# Substitutions in a nanobody designed against YoeB

The target is the putative mRNA interferase YoeB.

Target sequence: MYTLYYTHDAKKDFKKIIKSNHKEICLQLLDLITQNPFQTPPPYKKLLGEHVGMYSRRINIQHRLFYEVDEKNKRIKILRMWNHYYDN

Starting nanobody, numbered sequentially: QWQLVESGGGLVQAGGSLRLSCTASGFSLAMYPMGWYRQTAGNEREWVAFIYPAGGTKYADSVKGRFTISRDNAKNTVYLQMNSLKPEDTAVYYCAAHMGFGDSDIPDGRYWGQGTPVTVSS

A model of the two together, with the target as the first chain:
């Protein structure tokens, strides 16, 4: 089982999501990746290029969960959980 | 300043029940997997139960059906309800937050409380 670290931005995102209608899906994805960050289904996307080591999972049509995995130390860094994914 | 404080331990007869509490300050325990562990003299800490951010739970085989982990996010507290207690359950019980980096005093994993002793007499 993995430990969770939230970036500053991810903490802000968490506060918004816990008050939204996306709460349950997001929390279930956190539970899932904590147990196995590579679990399929549901699908994940392994990012390439300058974002190597980063993973994304769909929360809904507009929101993504972005995270990094340190398999050696069993740690997950939560980067973002927010709609701004599409703004890039 | 992060703290985890366990309470509710004590002496109980075999077959009895206890409820342990673990209250967090300085962080929201709703964000992290939370666990209960126990330790007997001369042994390493043994995992007992987990609760995850969405409320999913897992138990060690030795306590399944007897122990229940739960959480009250409004009180920032996690509980361990221990029923049908056996002398083998005698240990110091520890609460842990499964937190990653973010503080120099939490290198790789688990932030621990100070423990609450439980003694189950026959």
């Amino acid at each position: 089982m993995y430990t969770l670290y939230y970036t500053h931005d991810a903490k802000k995102d968490f506060k918004k999501i816990i008050k939204s209608n996306h709460k349950e899906i997001c929390l279930q994805l956190l539970d899932l990746i904590t147990q196995n960050p590579f679990q399929t289904p549901p699908p994940y996307k392994k990012l390439l290029g300058e974002h190597v080591g980063m993973y994304s999972r769909r929360i809904n049509i507009q929101h993504r969960l972005f995270y990094e995995v340190d398999e050696k130390n069993k740690r997950i860094k939560i980067l973002r959980m927010w709609n701004h994914y599409y703004d890039n | 300043q992060w703290q985890l404080v366990e309470s509710g331990g004590g002496l109980v007869q075999a077959g009895g029940s206890l409820r342990l509490s673990c209250t967090a300050s300085g962080f929201s325990l709703a964000m992290y997997p939370m666990g209960w562990y126990r330790q007997t003299a001369g042994n390493e800490r043994e995992w007992v139960a987990f609760i995850y951010p969405a409320g999913g739970t897992k138990y060690a085989d030795s306590v399944k059906g007897r122990f229940t982990i739960s959480r009250d996010n409004a009180k920032n507290t996690v509980y361990l309800q221990m029923n049908s207690l056996k002398p083998e359950d005698t240990a110091v019980y520890y609460c842990a937050a499964h937190m990653g980096f973010g503080d120099s005093d939490i290198p790789d994993g688990r932030y621990w409380g100070q423990g609450t002793p439980v003694t189950v007499s026959s």

All structures and effects on binding described here are computed, and none has been measured.

## 1. Positions 52 and 98

The first variant changes the binder's tyrosine 52 to arginine and histidine 98 to methionine, and it scores below the starting baseline. Originally, Tyr52 rests against target Met1, Asp31, Thr34 and Gln35, while His98 touches Met1 and pairs its backbone with that of target Leu4. The variant cannot be placed reliably, so the cause is unclear.

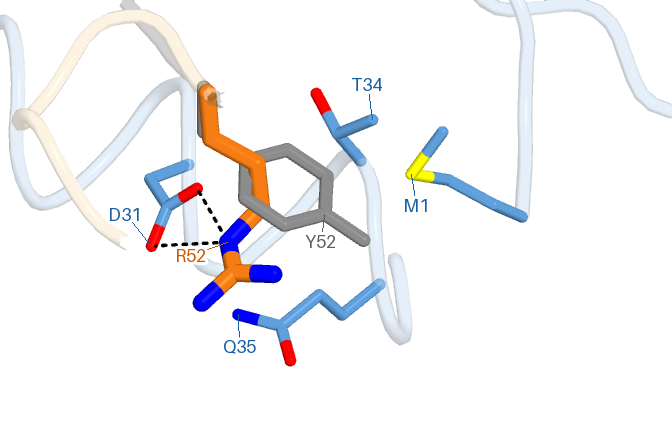
Tyrosine 52 to arginine, with the old side chain gray, the new one orange, and target Met1, Asp31, Thr34 and Gln35 blue. Only one of the repeated predictions is pictured each time, with dashes for its possible hydrogen bonds; only those that persist from model to model count as bonds in the text.

## 2. Positions 52 and 53

Combining tyrosine 52 to arginine with proline 53 to arginine has a negative predicted effect. Pro53 only grazes target Leu27 and Asp31. Adjacent arginines in CDR2 may be hard to accommodate against this helix, but no dependable pose is available to confirm that.

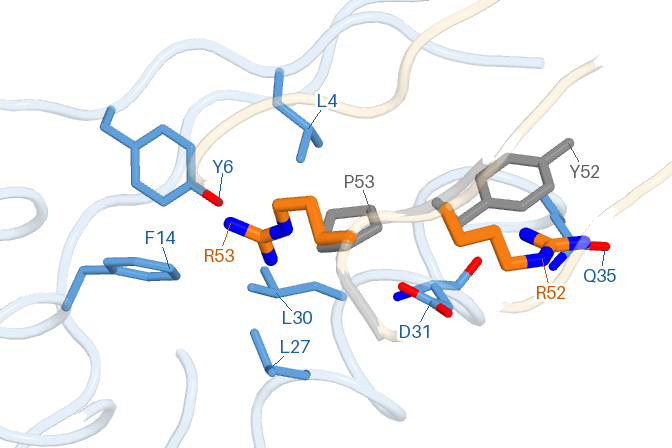
Tyrosine 52 and proline 53 to arginine, overlaid on the baseline pose near target Leu27, Leu30, Asp31 and Gln35.

## 3. Positions 32 and 100

Tyrosine 32 to glutamine, together with glycine 100 to alanine, is predicted to diminish binding. In the baseline, Tyr32 lies against target Leu4 and Tyr6, and Gly100 forms a backbone hydrogen bond with Leu4. Lost aromatic packing or a crowded backbone could be responsible, although the variant's placement is uncertain.

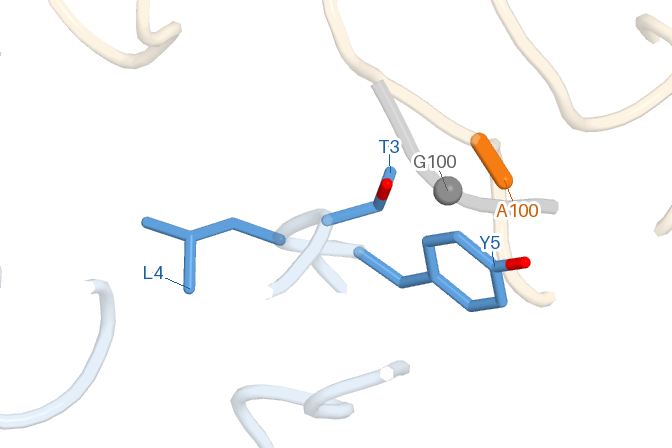
Glycine 100 to alanine, beside target Thr3, Leu4 and Tyr5.

## 4. Positions 99 and 101

With methionine 99 to glycine and phenylalanine 101 to aspartate, the variant scores far above the baseline and replaces it. Phe101 lay against target Arg75, whereas Asp101 forms a salt bridge with target Lys11. Position 99 only skims the target strand at Thr3 and Leu4, and as glycine also Tyr5. Both charge pairing and a less hindered CDR3 may contribute.

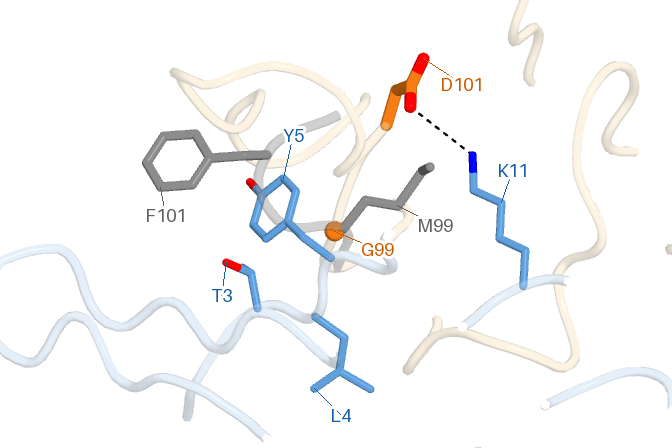
Methionine 99 to glycine and phenylalanine 101 to aspartate, with the old binder overlaid on the new pose near target Thr3, Leu4, Tyr5 and Lys11.

## 5. Positions 31 and 100

The predicted effect of methionine 31 to arginine with glycine 100 to asparagine is strongly negative. Met31 sits against target Tyr6, Lys11 and Phe14, where arginine would bring like charges together. Asparagine could also disturb the backbone pairing with target Leu4. Without a reliable pose, both explanations remain tentative.

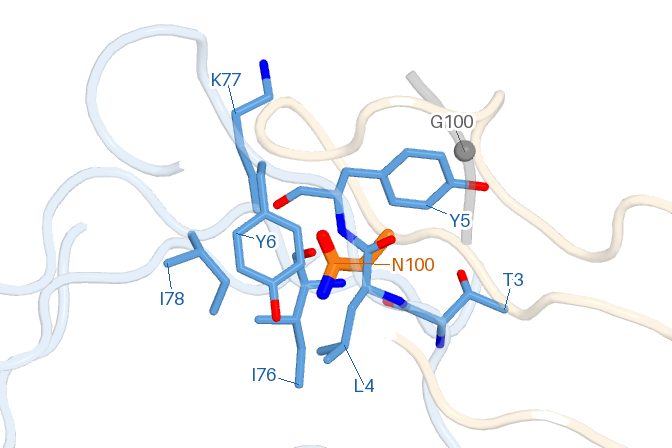
Glycine 100 to asparagine, overlaid on the baseline pose near target Thr3, Leu4, Tyr5 and Tyr6.

## 6. Positions 50 and 52

Phenylalanine 50 to valine and tyrosine 52 to leucine are together predicted to boost binding, and both carry forward. Val50 still touches target Met1, and Leu52 keeps the tyrosine's contacts except Thr34. Binder Pro53 now reaches target Leu30, suggesting that smaller side chains let CDR2 settle against the helix. Neither substitution can be credited alone.

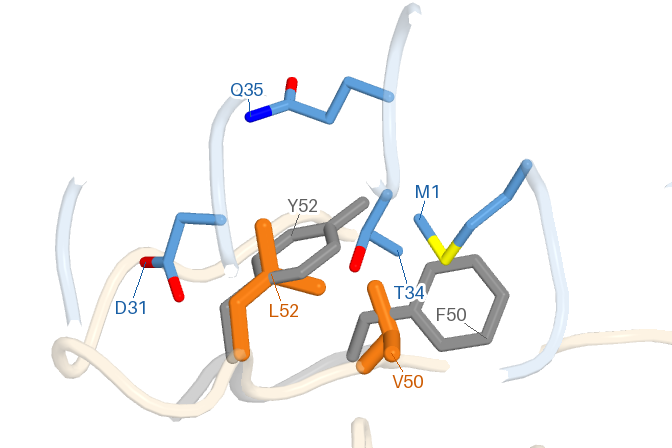
Phenylalanine 50 to valine and tyrosine 52 to leucine, with target Met1, Asp31, Thr34 and Gln35.

## 7. Position 53

Proline 53 to leucine has a positive predicted effect and joins the baseline. Leu53 keeps the contact with target Leu30, adds Leu27, and hydrogen-bonds through its backbone to target Asp31. Leucine offers longer hydrophobic reach and the amide hydrogen that proline lacks. These gains apparently outweigh the packing lost by binder Val50, Leu52 and Ala54 on target Met1, Gln35 and Asp31, respectively.

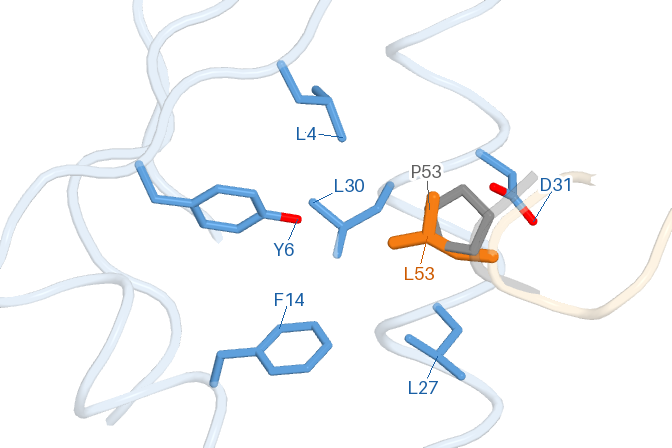
Proline 53 to leucine, with target residues including Leu27, Leu30 and Asp31.

## 8. Position 99

Changing glycine 99 to aspartate gives a variant that scores far below the baseline. Asp99 finds no lasting partner, and its neighbors His98 and Gly100 lose their backbone pairing with target Leu4. The backbone bond from binder Ile106 to target Arg75 also disappears. A charged side chain here seems to pull CDR3 away from the strand.

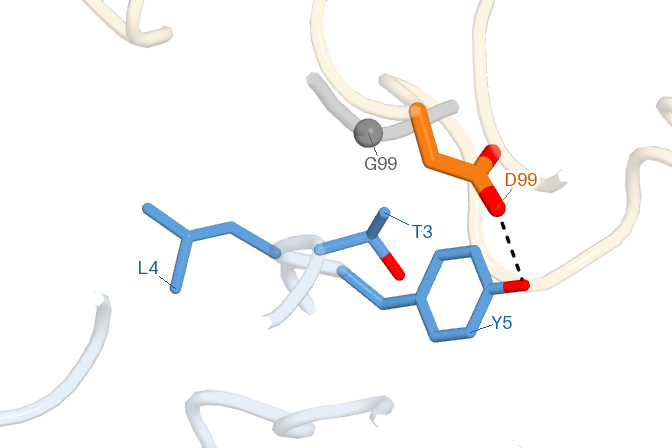
Glycine 99 to aspartate, beside target Thr3, Leu4 and Tyr5.

## 9. Position 52

Leucine 52 to isoleucine leaves predicted binding essentially unchanged and is not retained. Ile52 touches target Asp31 but no longer Met1, and binder Lys58 loses its hydrogen bond to target Gln35. These contacts appear dispensable in this setting.

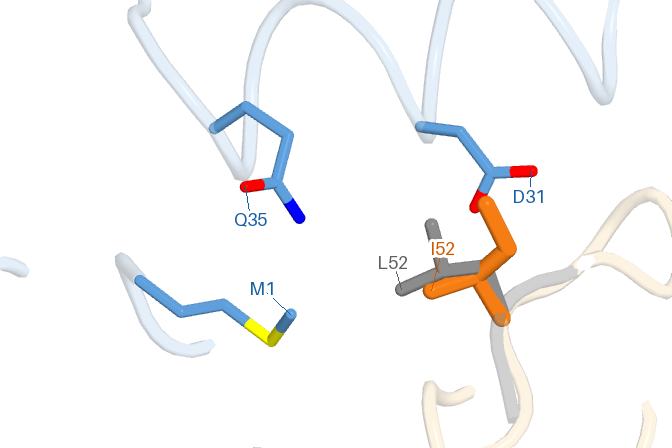
Leucine 52 to isoleucine, with target Met1, Asp31 and Gln35.

## 10. Position 99

Glycine 99 to serine is predicted to diminish binding. Serine only brushes the strand, and the backbone bonds from binder Ile106 to target Arg75 and from binder Gly109 to target Tyr5 are lost. Binder Asp101 gains packing on Tyr5 and a bond to the backbone of target Tyr6, apparently without compensating. Even a small side chain seems to rearrange the loop.

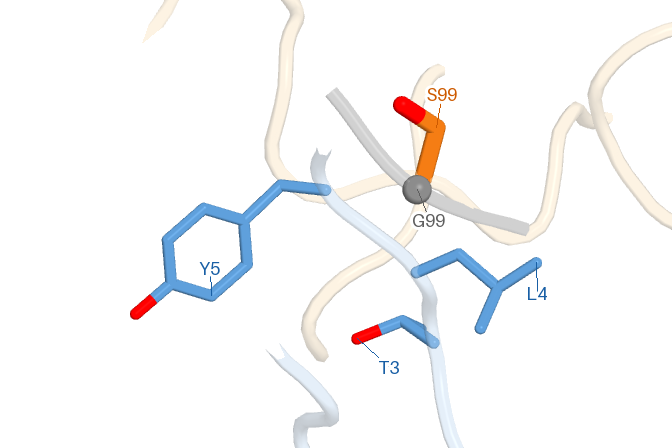
Glycine 99 to serine, beside target Thr3, Leu4 and Tyr5.

## 11. Positions 58 and 99

When lysine 58 to alanine accompanies glycine 99 to serine, the predicted effect is strongly negative. CDR3 contacts shift as with serine alone, and Ala58 cannot hydrogen-bond to target Gln35. The larger penalty suggests that Lys58 matters, though perhaps not solely through that bond, which variant 9 loses without evident cost.

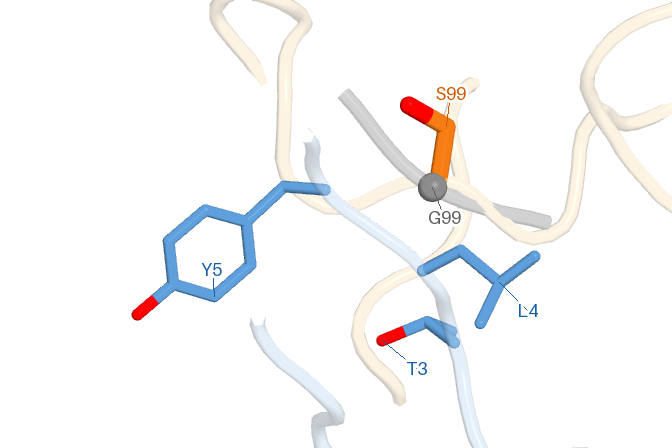
Glycine 99 to serine in the double variant, with target Thr3, Leu4 and Tyr5.

## 12. Position 98

Histidine 98 to tyrosine scores about level with the baseline, so histidine stays. Tyr98 preserves the packing on target Met1 and the backbone bond to Leu4, and also reaches Thr3. Further contacts, including a backbone bond from binder Ser104 to target Arg75, bring no clear benefit. The backbone pairing may matter more than the choice of ring.

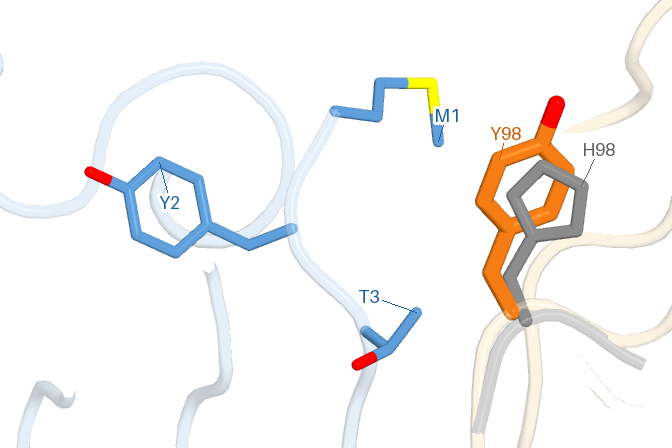
Histidine 98 to tyrosine, with target Met1, Tyr2 and Thr3.

## 13. Positions 32 and 54

Tyrosine 32 to arginine with alanine 54 to glycine is predicted to diminish binding sharply. Arg32 loses target Leu4 and scarcely reaches Tyr6. Gly54 keeps the backbone bond to target Asp31 but lacks the methyl group that met Leu27 and Gln28. Lost packing at either site could explain the result, despite new backbone bonds from binder Gly100 and Gly102 to target Tyr6.

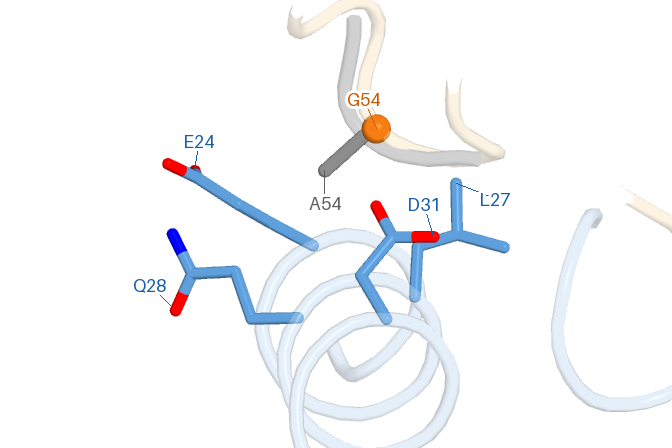
Alanine 54 to glycine, with target Glu24, Leu27, Gln28 and Asp31.

## 14. Positions 32 and 100

A variant carrying tyrosine 32 to aspartate and glycine 100 to arginine scores far below the baseline. Asp32 gives up the ring's packing on target Leu4 and Tyr6, while Arg100 skims the strand without the backbone bond to Leu4. Binder Ile106 and Gly109 also lose their bonds to the target. The damage probably involves both CDR1 and CDR3.

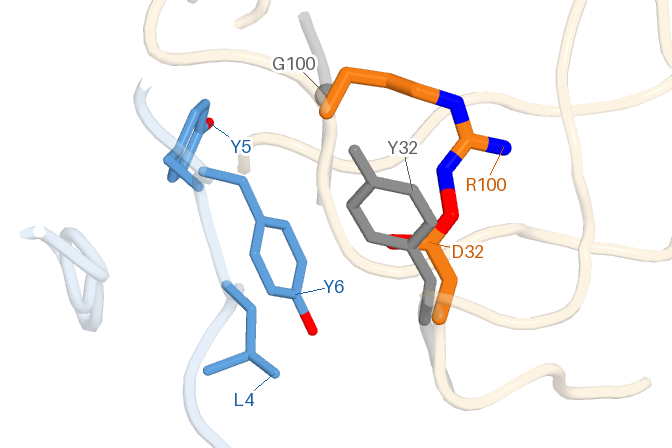
Tyrosine 32 to aspartate and glycine 100 to arginine, with target Leu4, Tyr5 and Tyr6.

## 15. Positions 31 and 100

Methionine 31 to valine and glycine 100 to leucine have a strongly negative predicted effect. The shorter Val31 retains target Tyr6 and Phe14 but not Lys11. Leu100 keeps its backbone bond and adds packing on target Thr3 and Arg75, yet binder Leu52 and Gly109 lose their hold on target Met1 and Tyr5, respectively. Bulk at 100 may shift the binder, though valine could share the responsibility.

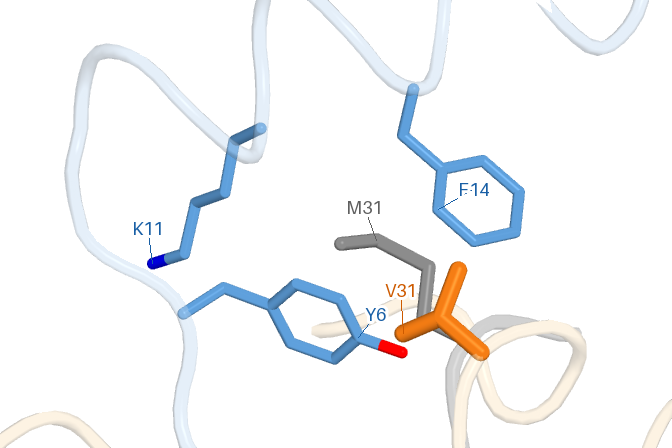
Methionine 31 to valine, with target Tyr6, Lys11 and Phe14.

## 16. Position 52

For leucine 52 to glycine, the predicted effect is roughly neutral, and the baseline stands. Gly52 loses target Met1 and hardly meets Asp31, but binder Val50 and Leu53 take up those respective contacts. This compensation may explain why the side chain can be spared.

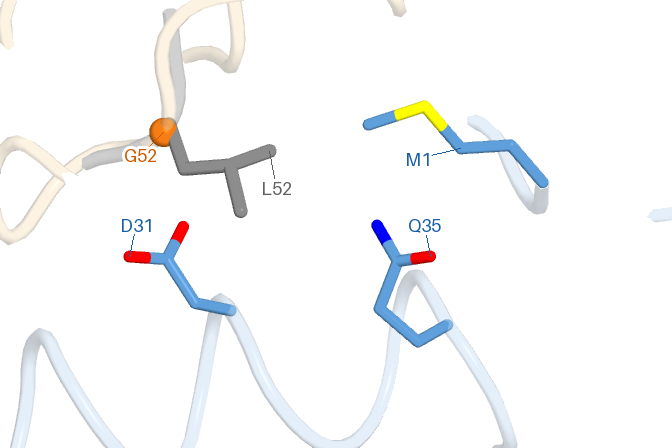
Leucine 52 to glycine, with target Met1, Asp31 and Gln35.

## 17. Positions 31 and 106

Methionine 31 to leucine with isoleucine 106 to asparagine scores on a par with the baseline, and neither is kept. Leu31 loses target Lys11 but preserves the backbone bond to Tyr6 and the nonpolar packing on Tyr6 and Phe14. Asn106 still bonds to target Arg75 through its backbone, which plausibly makes the side chain less important.

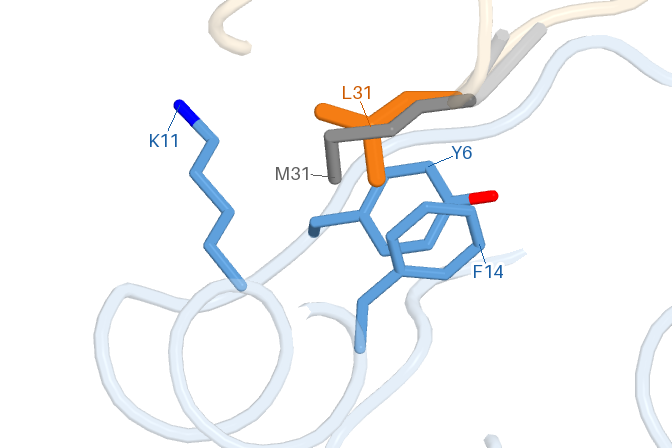
Methionine 31 to leucine, with target Tyr6, Lys11 and Phe14.

## 18. Position 99

Returning glycine 99 to methionine is predicted to diminish binding. Met99 makes only glancing contact with the strand, while binder Gly109 loses its bond to target Tyr5 and binder Met31 loses target Lys11. A new salt bridge from binder Asp101 to target Arg75 apparently falls short of compensating. This suggests that glycine contributes to the gain in variant 4.

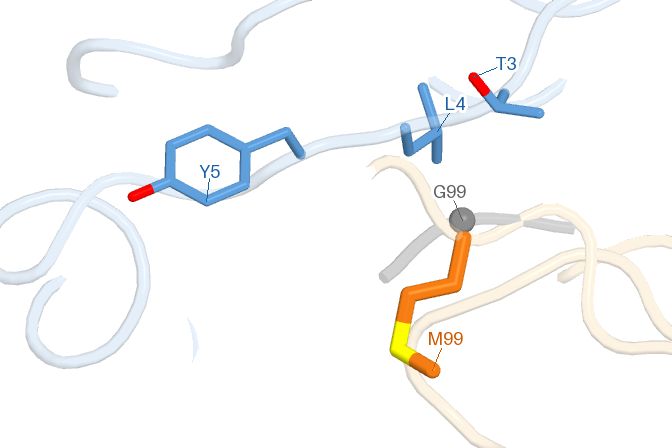
Glycine 99 to methionine, beside target Thr3, Leu4 and Tyr5.

## 19. Positions 52 and 99

With leucine 52 to histidine and glycine 99 to asparagine, the variant scores far below the baseline. His52 keeps target Met1 and Asp31 and adds Gln35. Asn99 hardly engages the strand, and binder Ile106 and Gly109 again lose their backbone bonds. The single substitutions make position 99 the likelier cause, although this pair does not isolate it.

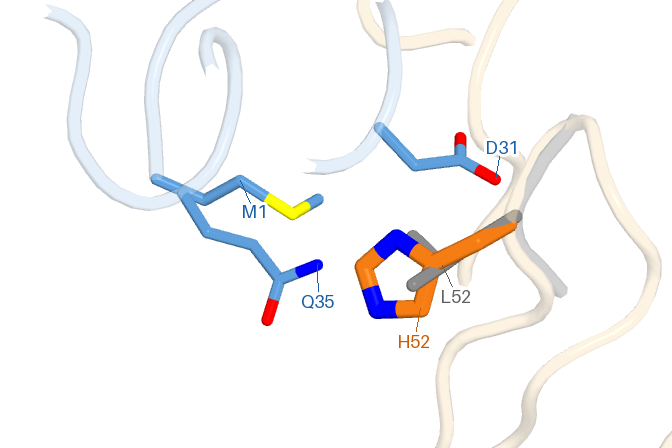
Leucine 52 to histidine, with target Met1, Asp31 and Gln35.

## What the predictions favor

The best design is variant 7, which scores far above the start and has a confidently modelled interface. It carries Val50, Leu52, Leu53, Gly99 and Asp101.

Final sequence: QWQLVESGGGLVQAGGSLRLSCTASGFSLAMYPMGWYRQTAGNEREWVAVILLAGGTKYADSVKGRFTISRDNAKNTVYLQMNSLKPEDTAVYYCAAHGGDGDSDIPDGRYWGQGTPVTVSS

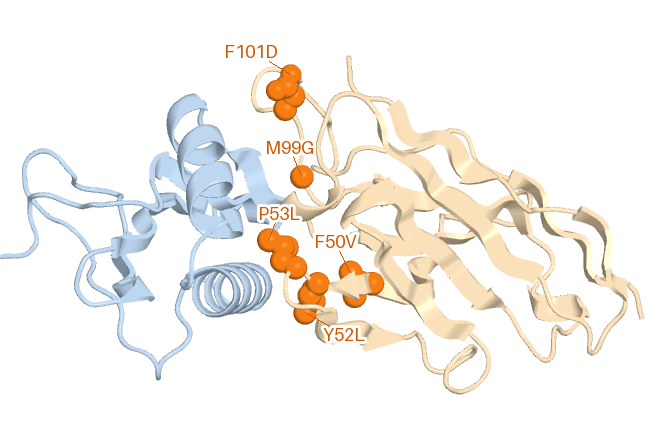
The final complex, with the target pale blue, the binder pale orange, and side chains that differ from the start as orange spheres.

Along the target's strands, the predictions favor backbone recognition by CDR3: binder His98 and Gly100 pair with target Leu4, while binder Ile106 and Gly109 bond to target Arg75 and Tyr5. Glycine is preferred at 99 over every alternative tried. It is also the safest choice at 100, although that position changes only alongside others. Binder Asp101 complements target Lys11, but its separate contribution is untested.

In CDR1, the favored pattern is methionine or leucine at 31 against target Tyr6 and Phe14, tyrosine at 32 against target Leu4 and Tyr6, and the unvaried Pro33 on target Met1. In CDR2, it is nonpolar Leu53 and Ala54 against the target helix around Leu27, with backbone bonds to Asp31, and Lys58 near target Gln35. Position 52 tolerates leucine, isoleucine or glycine, and 98 accepts histidine or tyrosine.

The predictions argue against adding side chains at 99 or 100 and, on the evidence of paired substitutions, against removing Lys58, replacing Tyr32 with polar or charged residues, or placing arginine at 31, 52 or 53.